# Designing a minibinder for a YbjN domain-containing protein

How can a helical binder grip a surface that mixes acidic side chains, exposed backbone and greasy patches? Charged and polar groups need well-placed partners to repay the loss of water, while hydrophobic groups need a close fit. This is the problem posed by the strands and loops of our site, on a YbjN domain-containing protein from Alphaproteobacteria. All structures and outcomes here are model predictions, not laboratory measurements.

Target sequence: MNFVQQAQTKTPNHGLDVLEHLAEQRGWLLESLTNGDLVMESVGENCTYLIQFSWSDEYQSLHMSCSMDMRLSQKSAGNVNDLLASINSKLWIGHFAVMAGLNAPAFRHTIMMGNAGFEKAQEIEEIIEIGLGECERFYPAFQFAAFNNMPGQQAMDCALMECVGQA

Starting binder sequence: RRRRRRRRRRRALRRALRLLAIAIAQGDDAEIDAILDENPEFAALVLKSLSKYAGIKNKSDLWDEILADVADAIDDDDDDDDDDDD

Predicted structure:
């Protein structure tokens, strides 16, 4: 008699299940935490980024946090907060925050999945790439603000000038 | 060679530190225990720091001091690795 009940308790693809499938296909090394969150590292030019993924059953959403390997102090909080305001006012996707406890800047974004499951796989991969790219782009700005006592707007402007590239 | 093994060791300690900080912020005691069980060298650094700050009663303040102290210990250990390389 419980056939229908079993089908109802096996929800469509959980956002973390989609992520695990992507990781298998791409060769990403994911680690499961005891609370069910998934983490991985990505070695970039500036640091090794730590990426954590969380699922919310309440919001049917996948949350990504990509943190920089920095240790911020309270003394730089003013410059860093000004920098956050400057960066976040210009971002189209995601936002930066300083993660409590970790005391490091992180790019954060949430994908509302609902029942979409694997239809969202490309979006998940794209946000990972966007997050890593934004972290690489703004890492020097956070260094300037946190460790060079640079006001946040100036730190952002200097970082963007460093991004003026040679093709 | 020995510098590359030291960099991998330092990276592993940094990873454990970052995961520990996350677990503390989330209040995930099971993950804290798992990190310490799986990383005995890291756990030794945490234990050493814990004994140093044993007088701090506020649990959040205690962890803040331990995390900072262990981070500094990981960075300082990088200097000592060059003594063995003749």
């Amino acid at each position: 008699m419980n056939f229908v009940q079993q089908a109802q308790t096996k929800t469509p693809n959980h956002g973390l299940d989609v992520l695990e499938h992507l990781a298998e296909q791409r060769g990403w090394l994911l680690e499961s935490l005891t609370n069910g969150d998934l983490v991985m590292e990505s070695v970039g030019e500036n640091c090794t980024y730590l990426i954590q993924f969380s699922w919310s059953d309440e919001y049917q959403s996948l949350h990504m946090s990509c943190s920089m390997d920095m240790r911020l102090s309270q003394k730089s909080a003013g410059n860093v907060n000004d920098l956050l305001a400057s960066i976040n006012s210009k971002l189209w996707i995601g936002h930066f925050a300083v993660m409590a406890g970790l005391n490091a800047p992180a790019f954060r974004h949430t994908i509302m999945m609902g029942n979409a499951g694997f239809e969202k796989a490309q979006e998940i991969e794209e946000i990972i790439e966007i997050g890593l790219g934004e972290c690489e782009r703004f890492y020097p700005a956070f260094q300037f603000a946190a460790f060079n006592n640079m006001p946040g707007q100036q730190a952002m402007d200097c970082a963007l000038m460093e991004c003026v590239g040679q093709a | 060679r020995r510098r590359r093994r030291r960099r991998r060791r330092r990276r592993a300690l940094r990873r454990a530190l970052r995961l520990l900080a996350i677990a503390i912020a989330q209040g995930d005691d099971a993950e804290i225990d798992a990190i310490l069980d799986e990383n005995p060298e890291f756990a030794a650094l945490v234990l050493k720091s814990l004994s140093k700050y044993a007088g701090i009663k506020n649990k959040s303040d205690l962890w803040d001091e331990i995390l900072a102290d262990v981070a500094d210990a990981i960075d300082d250990d990088d200097d000592d690795d060059d003594d063995d390389d003749d």

Each round changes the best design so far and is compared with it. The changed residues always belong to the binder.

## Round 1: A16→L + A30→E + V70→L + D72→E

A16 and V70 have no steady target contact, A30 grazes target T34, and D72 forms a salt bridge with target R71. Do longer side chains help?

Result: The variant ranks about the same, and the starting design stays. E30 packs against target T34, but E72 loses the salt bridge and neither leucine finds a partner. The gain and loss may cancel, or both may be minor.

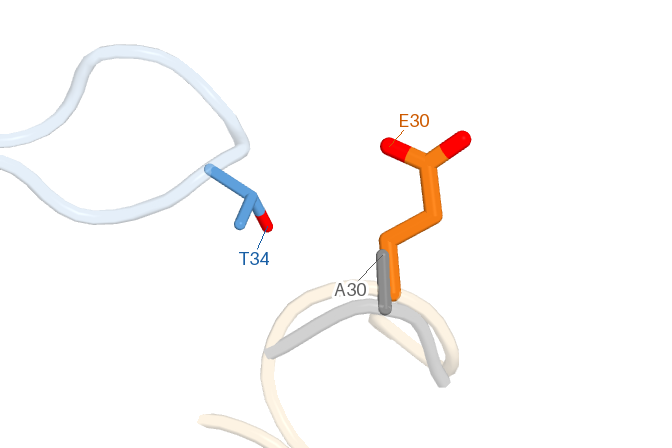
A30→E beside target T34, with the old side chain gray, the new one orange and target residues blue. Here and below, any dashes link polar atoms that lie close in one sampled model; only those that persist from model to model count as bonds in the text.

## Round 2: R10→F + A68→D

Neither R10 in helix 1 nor A68 in helix 4 touches the target steadily. What happens with an aromatic ring at one position and an acid at the other?

Result: The design ranks higher, and both changes carry forward. D68 forms a salt bridge with target R71, while F10 makes no steady contact. The new charge pair is the likelier cause, though it was not tested alone.

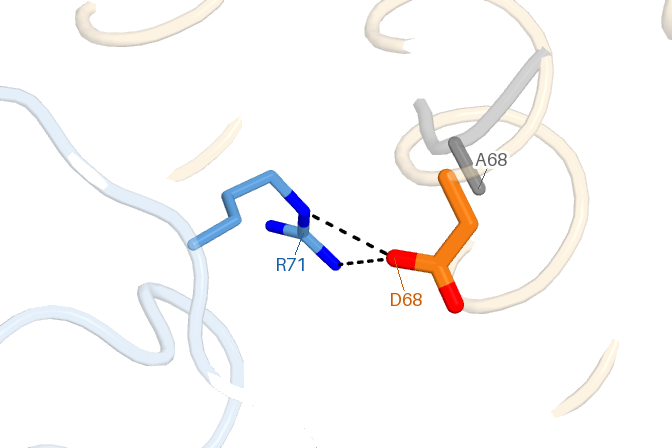
A68→D with target R71.

## Round 3: I22→L + E31→K

I22 in helix 1 rests on target L102. Binder E31 in helix 2 packs against target L33 and T34 and hydrogen bonds with T34. How do a leucine and a reversed charge fare?

Result: This pair ranks lower and is dropped. L22 shifts to target L33, and K31 forms a salt bridge with target E31 but gives up the bonds to T34. The new charge pair apparently cannot replace the lost contacts.

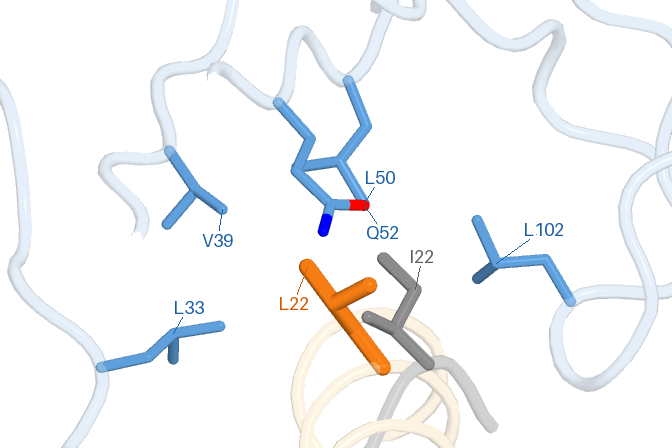
I22→L among target L33, V39, L50, Q52 and L102.

## Round 4: A21→G + E31→Q + A34→R + L62→F

A21 packs on target L102, and binder E31 holds target L33 and T34. A34 and L62 have no steady target contact. What does this mixed set do?

Result: It ranks higher, so all four changes are kept. Q31 retains the glutamate's contacts and adds a hydrogen bond to target T34, plausibly because an amide can donate as well as accept. R34 bonds to the backbone of target S32 and packs on T34. G21 only brushes the target, and F62 makes no steady contact. Helix 2 probably supplies the gain, but no change is isolated.

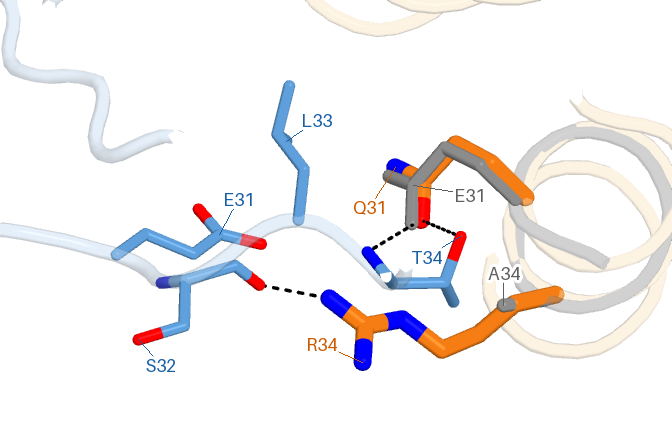
E31→Q + A34→R beside target E31, S32, L33 and T34.

## Round 5: Q31→R + D68→E

Q31 hydrogen bonds with target T34, and D68 pairs with target R71. Can longer residues do the same jobs?

Result: The variant ranks far lower and is discarded. R31 still packs on target L33 and T34 but loses its hydrogen bonds, and nearby binder D28 loses its own. E68 hardly reaches target R71. Both positions may depend on exact reach.

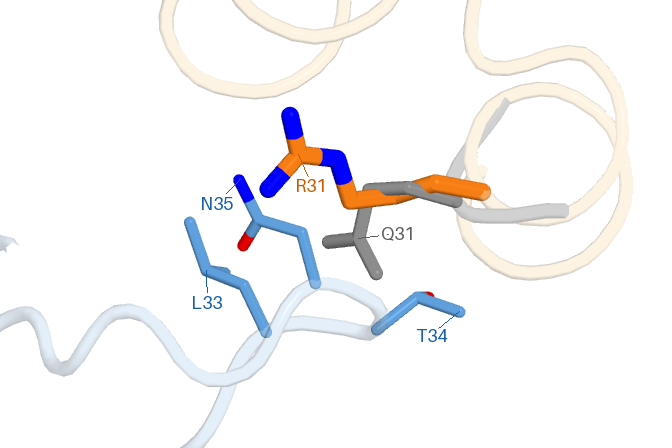
Q31→R near target L33, T34 and N35.

## Round 6: R15→V + R18→Q

In helix 1, R15 forms salt bridges with target E31 and E41. R18 bonds to the backbone of target T48, S67 and M68 and to the S67 side chain, pairs with D69, and packs on L50, D69 and L102. Will neutral residues serve?

Result: Far lower is where this design ranks. V15 merely packs on target E41, and Q18 on L50. Losing the salt bridges and hydrogen bonds together likely explains the drop.

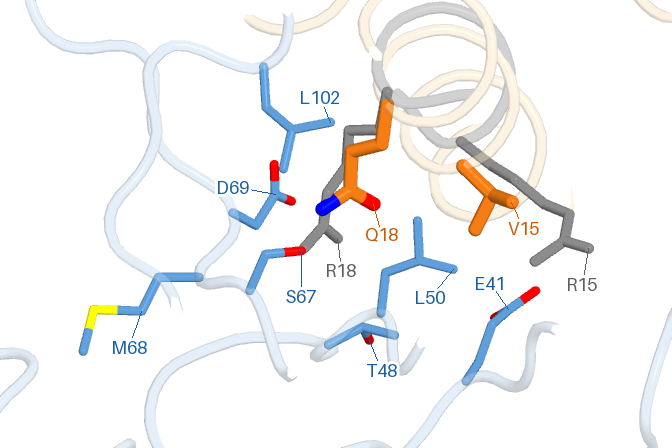
R15→V + R18→Q with target E41, T48, L50, S67, M68, D69 and L102.

## Round 7: R14→Y + R18→F + Q26→N + R34→T

R14 and R18 both pair with target D69. Q26, also in helix 1, hydrogen bonds to target N35 and D37, and R34 to the S32 backbone. What comes of two rings and two shorter polar residues?

Result: The set ranks far lower. F18 packs broadly, from target L50 to A104, but its ring cannot make arginine's hydrogen bonds. Y14 and N26 make only glancing contact, and T34 on the binder makes no steady one. Packing seems a poor substitute for these polar links.

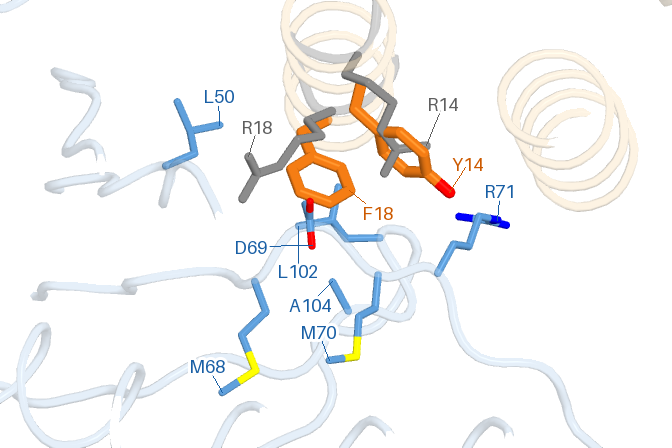
R14→Y + R18→F with target L50, M68, D69, M70, R71, L102 and A104.

## Round 8: R14→Q + L19→A

R14 pairs with target D69, while L19 lightly touches target L33, V39 and L50. What if the charge goes and the leucine shrinks?

Result: The design ranks far lower, with no reliable predicted placement on the target. L19 may matter more than its light contacts suggest, but its effect cannot be separated from that of the lost charge.

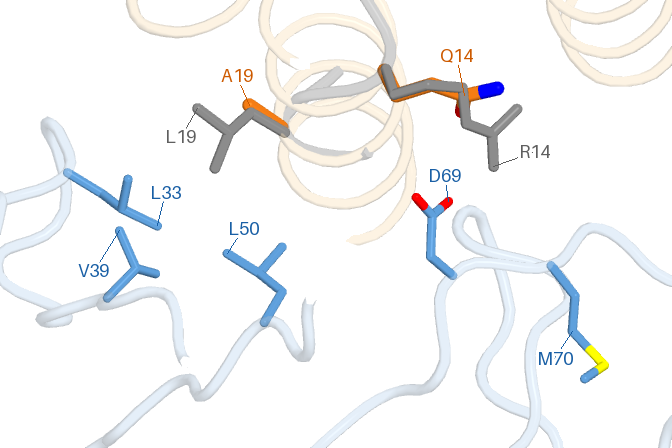
R14→Q + L19→A laid onto the earlier design's pose, with target L33, V39, L50, D69 and M70.

## Round 9: R18→D + L19→K + Q26→E + D68→E

R18 pairs with target D69, L19 borders target L33, V39 and L50, Q26 bonds to target N35 and D37, and D68 pairs with target R71. How does this new charge pattern fare?

Result: It ranks far lower, and the binder's position becomes uncertain. In the earlier pose, D18 and E26 would face target acids and K19 would adjoin hydrophobic residues, all plausible penalties.

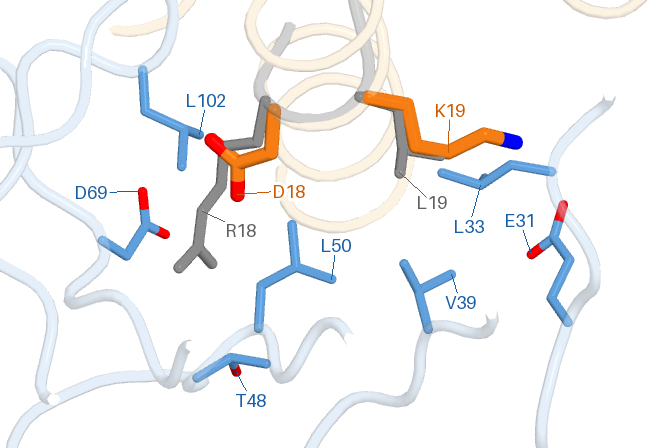
R18→D + L19→K laid onto the earlier design's pose, with target E31, L33, V39, T48, L50, D69 and L102.

## Round 10: R14→Y + R34→K

R14 pairs with target D69. R34 bonds to the backbone of target S32 and packs on T34. Can tyrosine and lysine stand in?

Result: The pair ranks lower. K34 keeps the backbone bond but not the packing, and binder Q31 loses a bond to target T34. Y14 finds no steady partner, and binder R18 also loses its salt bridge to target D69, suggesting that R14 supports its neighbor.

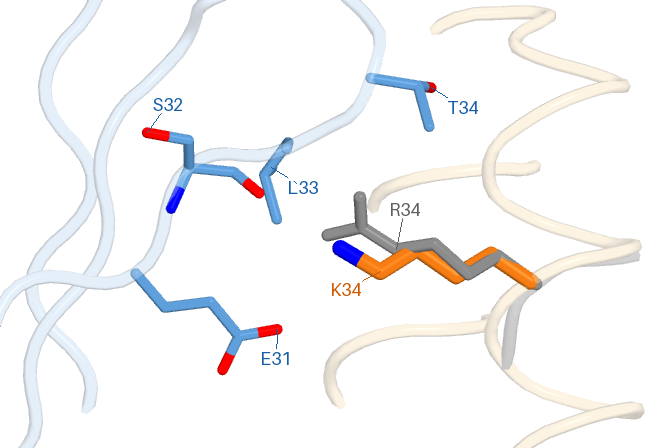
R34→K beside target E31, S32, L33 and T34.

## Round 11: R34→K + D64→S

R34 again starts against target S32 and T34, while D64 in helix 4 skims target R71 and N103. What does lysine do alongside a serine here?

Result: The ranking is essentially unchanged, and the best design so far stays. K34 preserves both of arginine's contacts, and S64 has no steady one. Lysine appears tolerable, which points to R14→Y as the main cost in round 10.

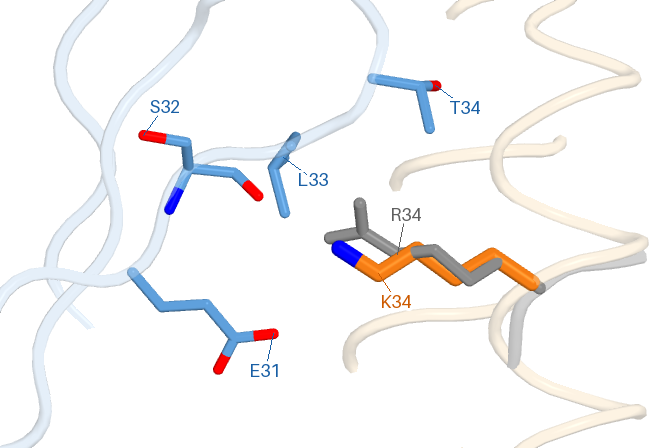
R34→K with target E31, S32, L33 and T34.

## Round 12: R14→Q + Q26→K

R14 pairs with target D69, and Q26 bonds to target N35 and D37. What if the positive charge moves along the helix?

Result: This variant ranks lower. K26 forms a salt bridge with target D37 but lets go of N35. Q14 has no steady contact, and binder R18 again loses its bridge to target D69. The new pairing apparently does not cover these losses.

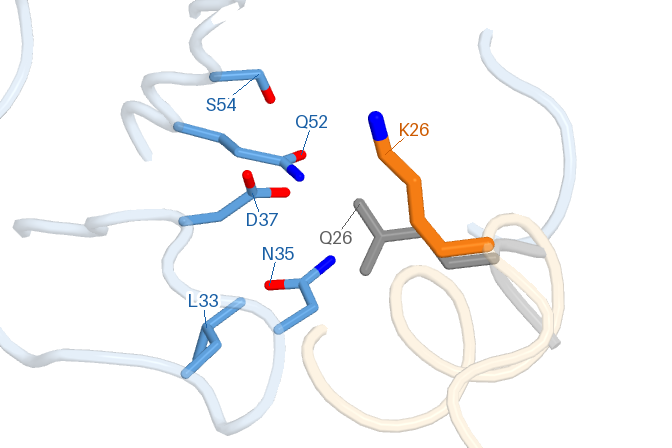
Q26→K among target L33, N35, D37, Q52 and S54.

## Round 13: R15→T + I22→Q

R15 pairs with target E31 and E41, and I22 now packs on target Q52 and L102. Are neutral polar residues suited to these spots?

Result: The changes leave the design ranking far lower. T15 hydrogen bonds to target E41, but the salt bridges are gone, and Q22 packs only on L102. Binder R18 loses its links to the target S67 and D69 side chains, so the disturbance seems to spread along helix 1.

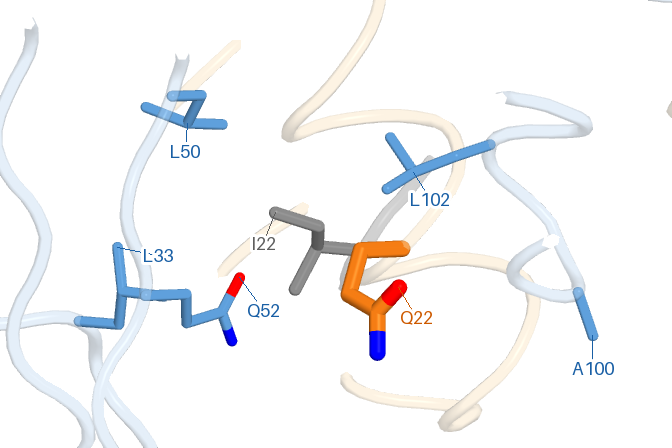
I22→Q among target L33, L50, Q52, A100 and L102.

## Round 14: Q26→R + Q31→N

Q26 bonds to target N35 and D37, while Q31 holds target L33 and T34. How do an arginine and a shorter amide compare?

Result: They rank lower. R26 pairs with target D37 and bonds to S54, leaving N35. N31 keeps its backbone bond and packing with target T34 but loses the other hydrogen bonds and the L33 contact. Asparagine may be too short, although R26 could share the cost.

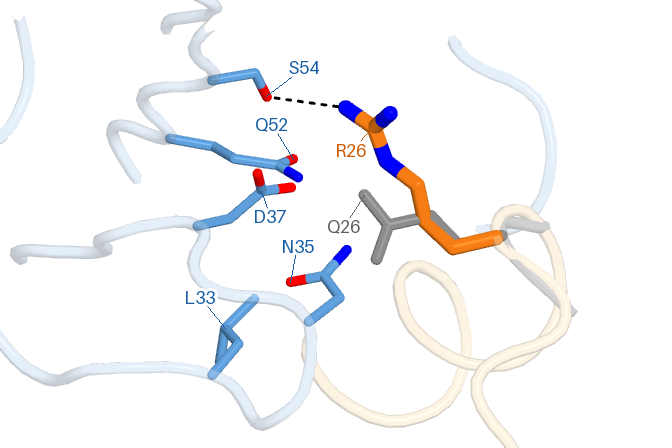
Q26→R with target L33, N35, D37, Q52 and S54.

## Round 15: R15→Y + R18→S + A25→I + D28→N

R15 and R18 pair with target E31, E41 and D69. A25 grazes target A100 and G101, and D28, in a loop, bonds to target T34 and N35. What follows when all four become new, uncharged residues?

Result: The design ranks far lower and has no dependable modelled pose. As in round 6, removing both arginines is the likely cause, leaving the effects of I25 and N28 unknown.

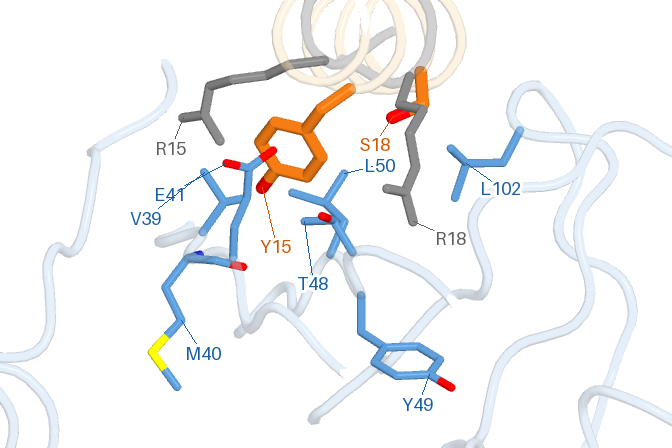
R15→Y + R18→S laid onto the earlier design's pose, with target V39, M40, E41, T48, Y49, L50 and L102.

## Round 16: R18→M + L19→M + Q26→L + L67→N

R18 and Q26 make polar links to the target, L19 brushes target L33, V39 and L50, and L67 in helix 4 packs on target R71. Does a greasier helix 1 suit the site?

Result: This set ranks far lower. M18 packs much where arginine did, M19 packs on target V39 and L50, and N67 bonds to the target G101 backbone. Yet neither M18 nor L26 keeps the old polar links, which probably outweighs those gains.

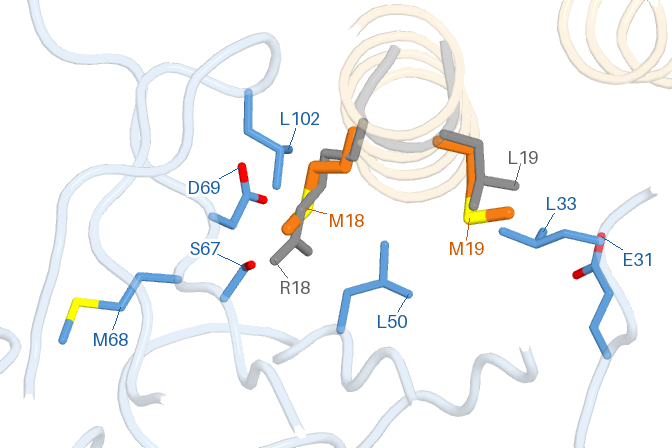
R18→M + L19→M with target E31, L33, L50, S67, M68, D69 and L102.

## Round 17: R14→K + G21→L + I22→F + Q26→E

R14 pairs with target D69, G21 and I22 lie by target L102, and Q26 bonds to target N35 and D37. What do a lysine, added bulk and an acid bring?

Result: The variant ranks far lower. K14 keeps the salt bridge, and L21 and F22 pack on target L102, but binder R18 loses its packing there and its bridge to D69. E26 loses glutamine's hydrogen bonds. Crowding of R18 and repulsion from target D37 are both plausible.

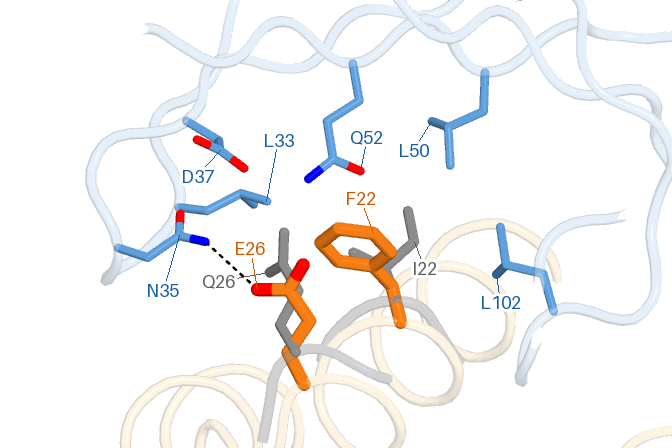
I22→F + Q26→E among target L33, N35, D37, L50, Q52 and L102.

## What this target wants from a binder

The best design overall comes from round 4 and carries R10→F + A21→G + E31→Q + A34→R + L62→F + A68→D. It ranks far higher than the start, with a confidently predicted interface.

Final binder sequence: RRRRRRRRRFRALRRALRLLGIAIAQGDDAQIDRILDENPEFAALVLKSLSKYAGIKNKSDFWDEILDDVADAIDDDDDDDDDDDD

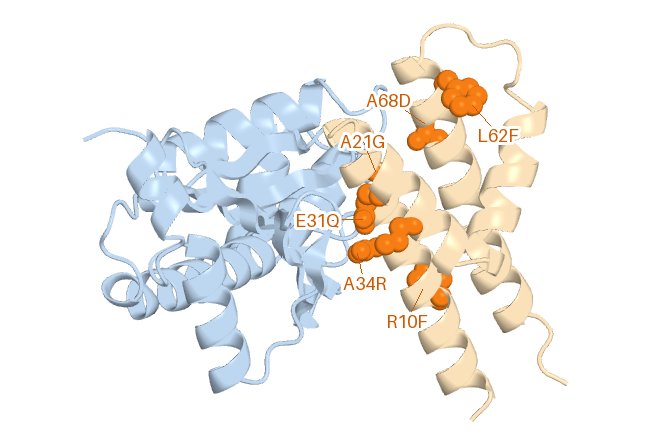
The whole final complex, with the target pale blue, the binder pale orange and side chains that differ from the start as orange spheres.

In helix 1, the predictions favor arginines at binder positions 14, 15 and 18, facing target D69, E31 and E41. R18 appears central because it combines charge, backbone hydrogen bonds and packing. They also favor a moderately sized hydrophobe, I22, against target L102, and a neutral amide, Q26, spanning target N35 and D37.

Around target S32 to N35, the preferred binder residues are D28, Q31 and either arginine or lysine at 34. In helix 4, L67 and the short acid D68 meet target R71.

The predictions discourage trading the helix 1 arginines for packing alone, placing acids opposite target D37 or D69, and altering the reach of Q31 or D68. Since changes always came in groups, these preferences are inferences, but a pattern recurs: a new contact rarely compensates for disturbing an established polar network.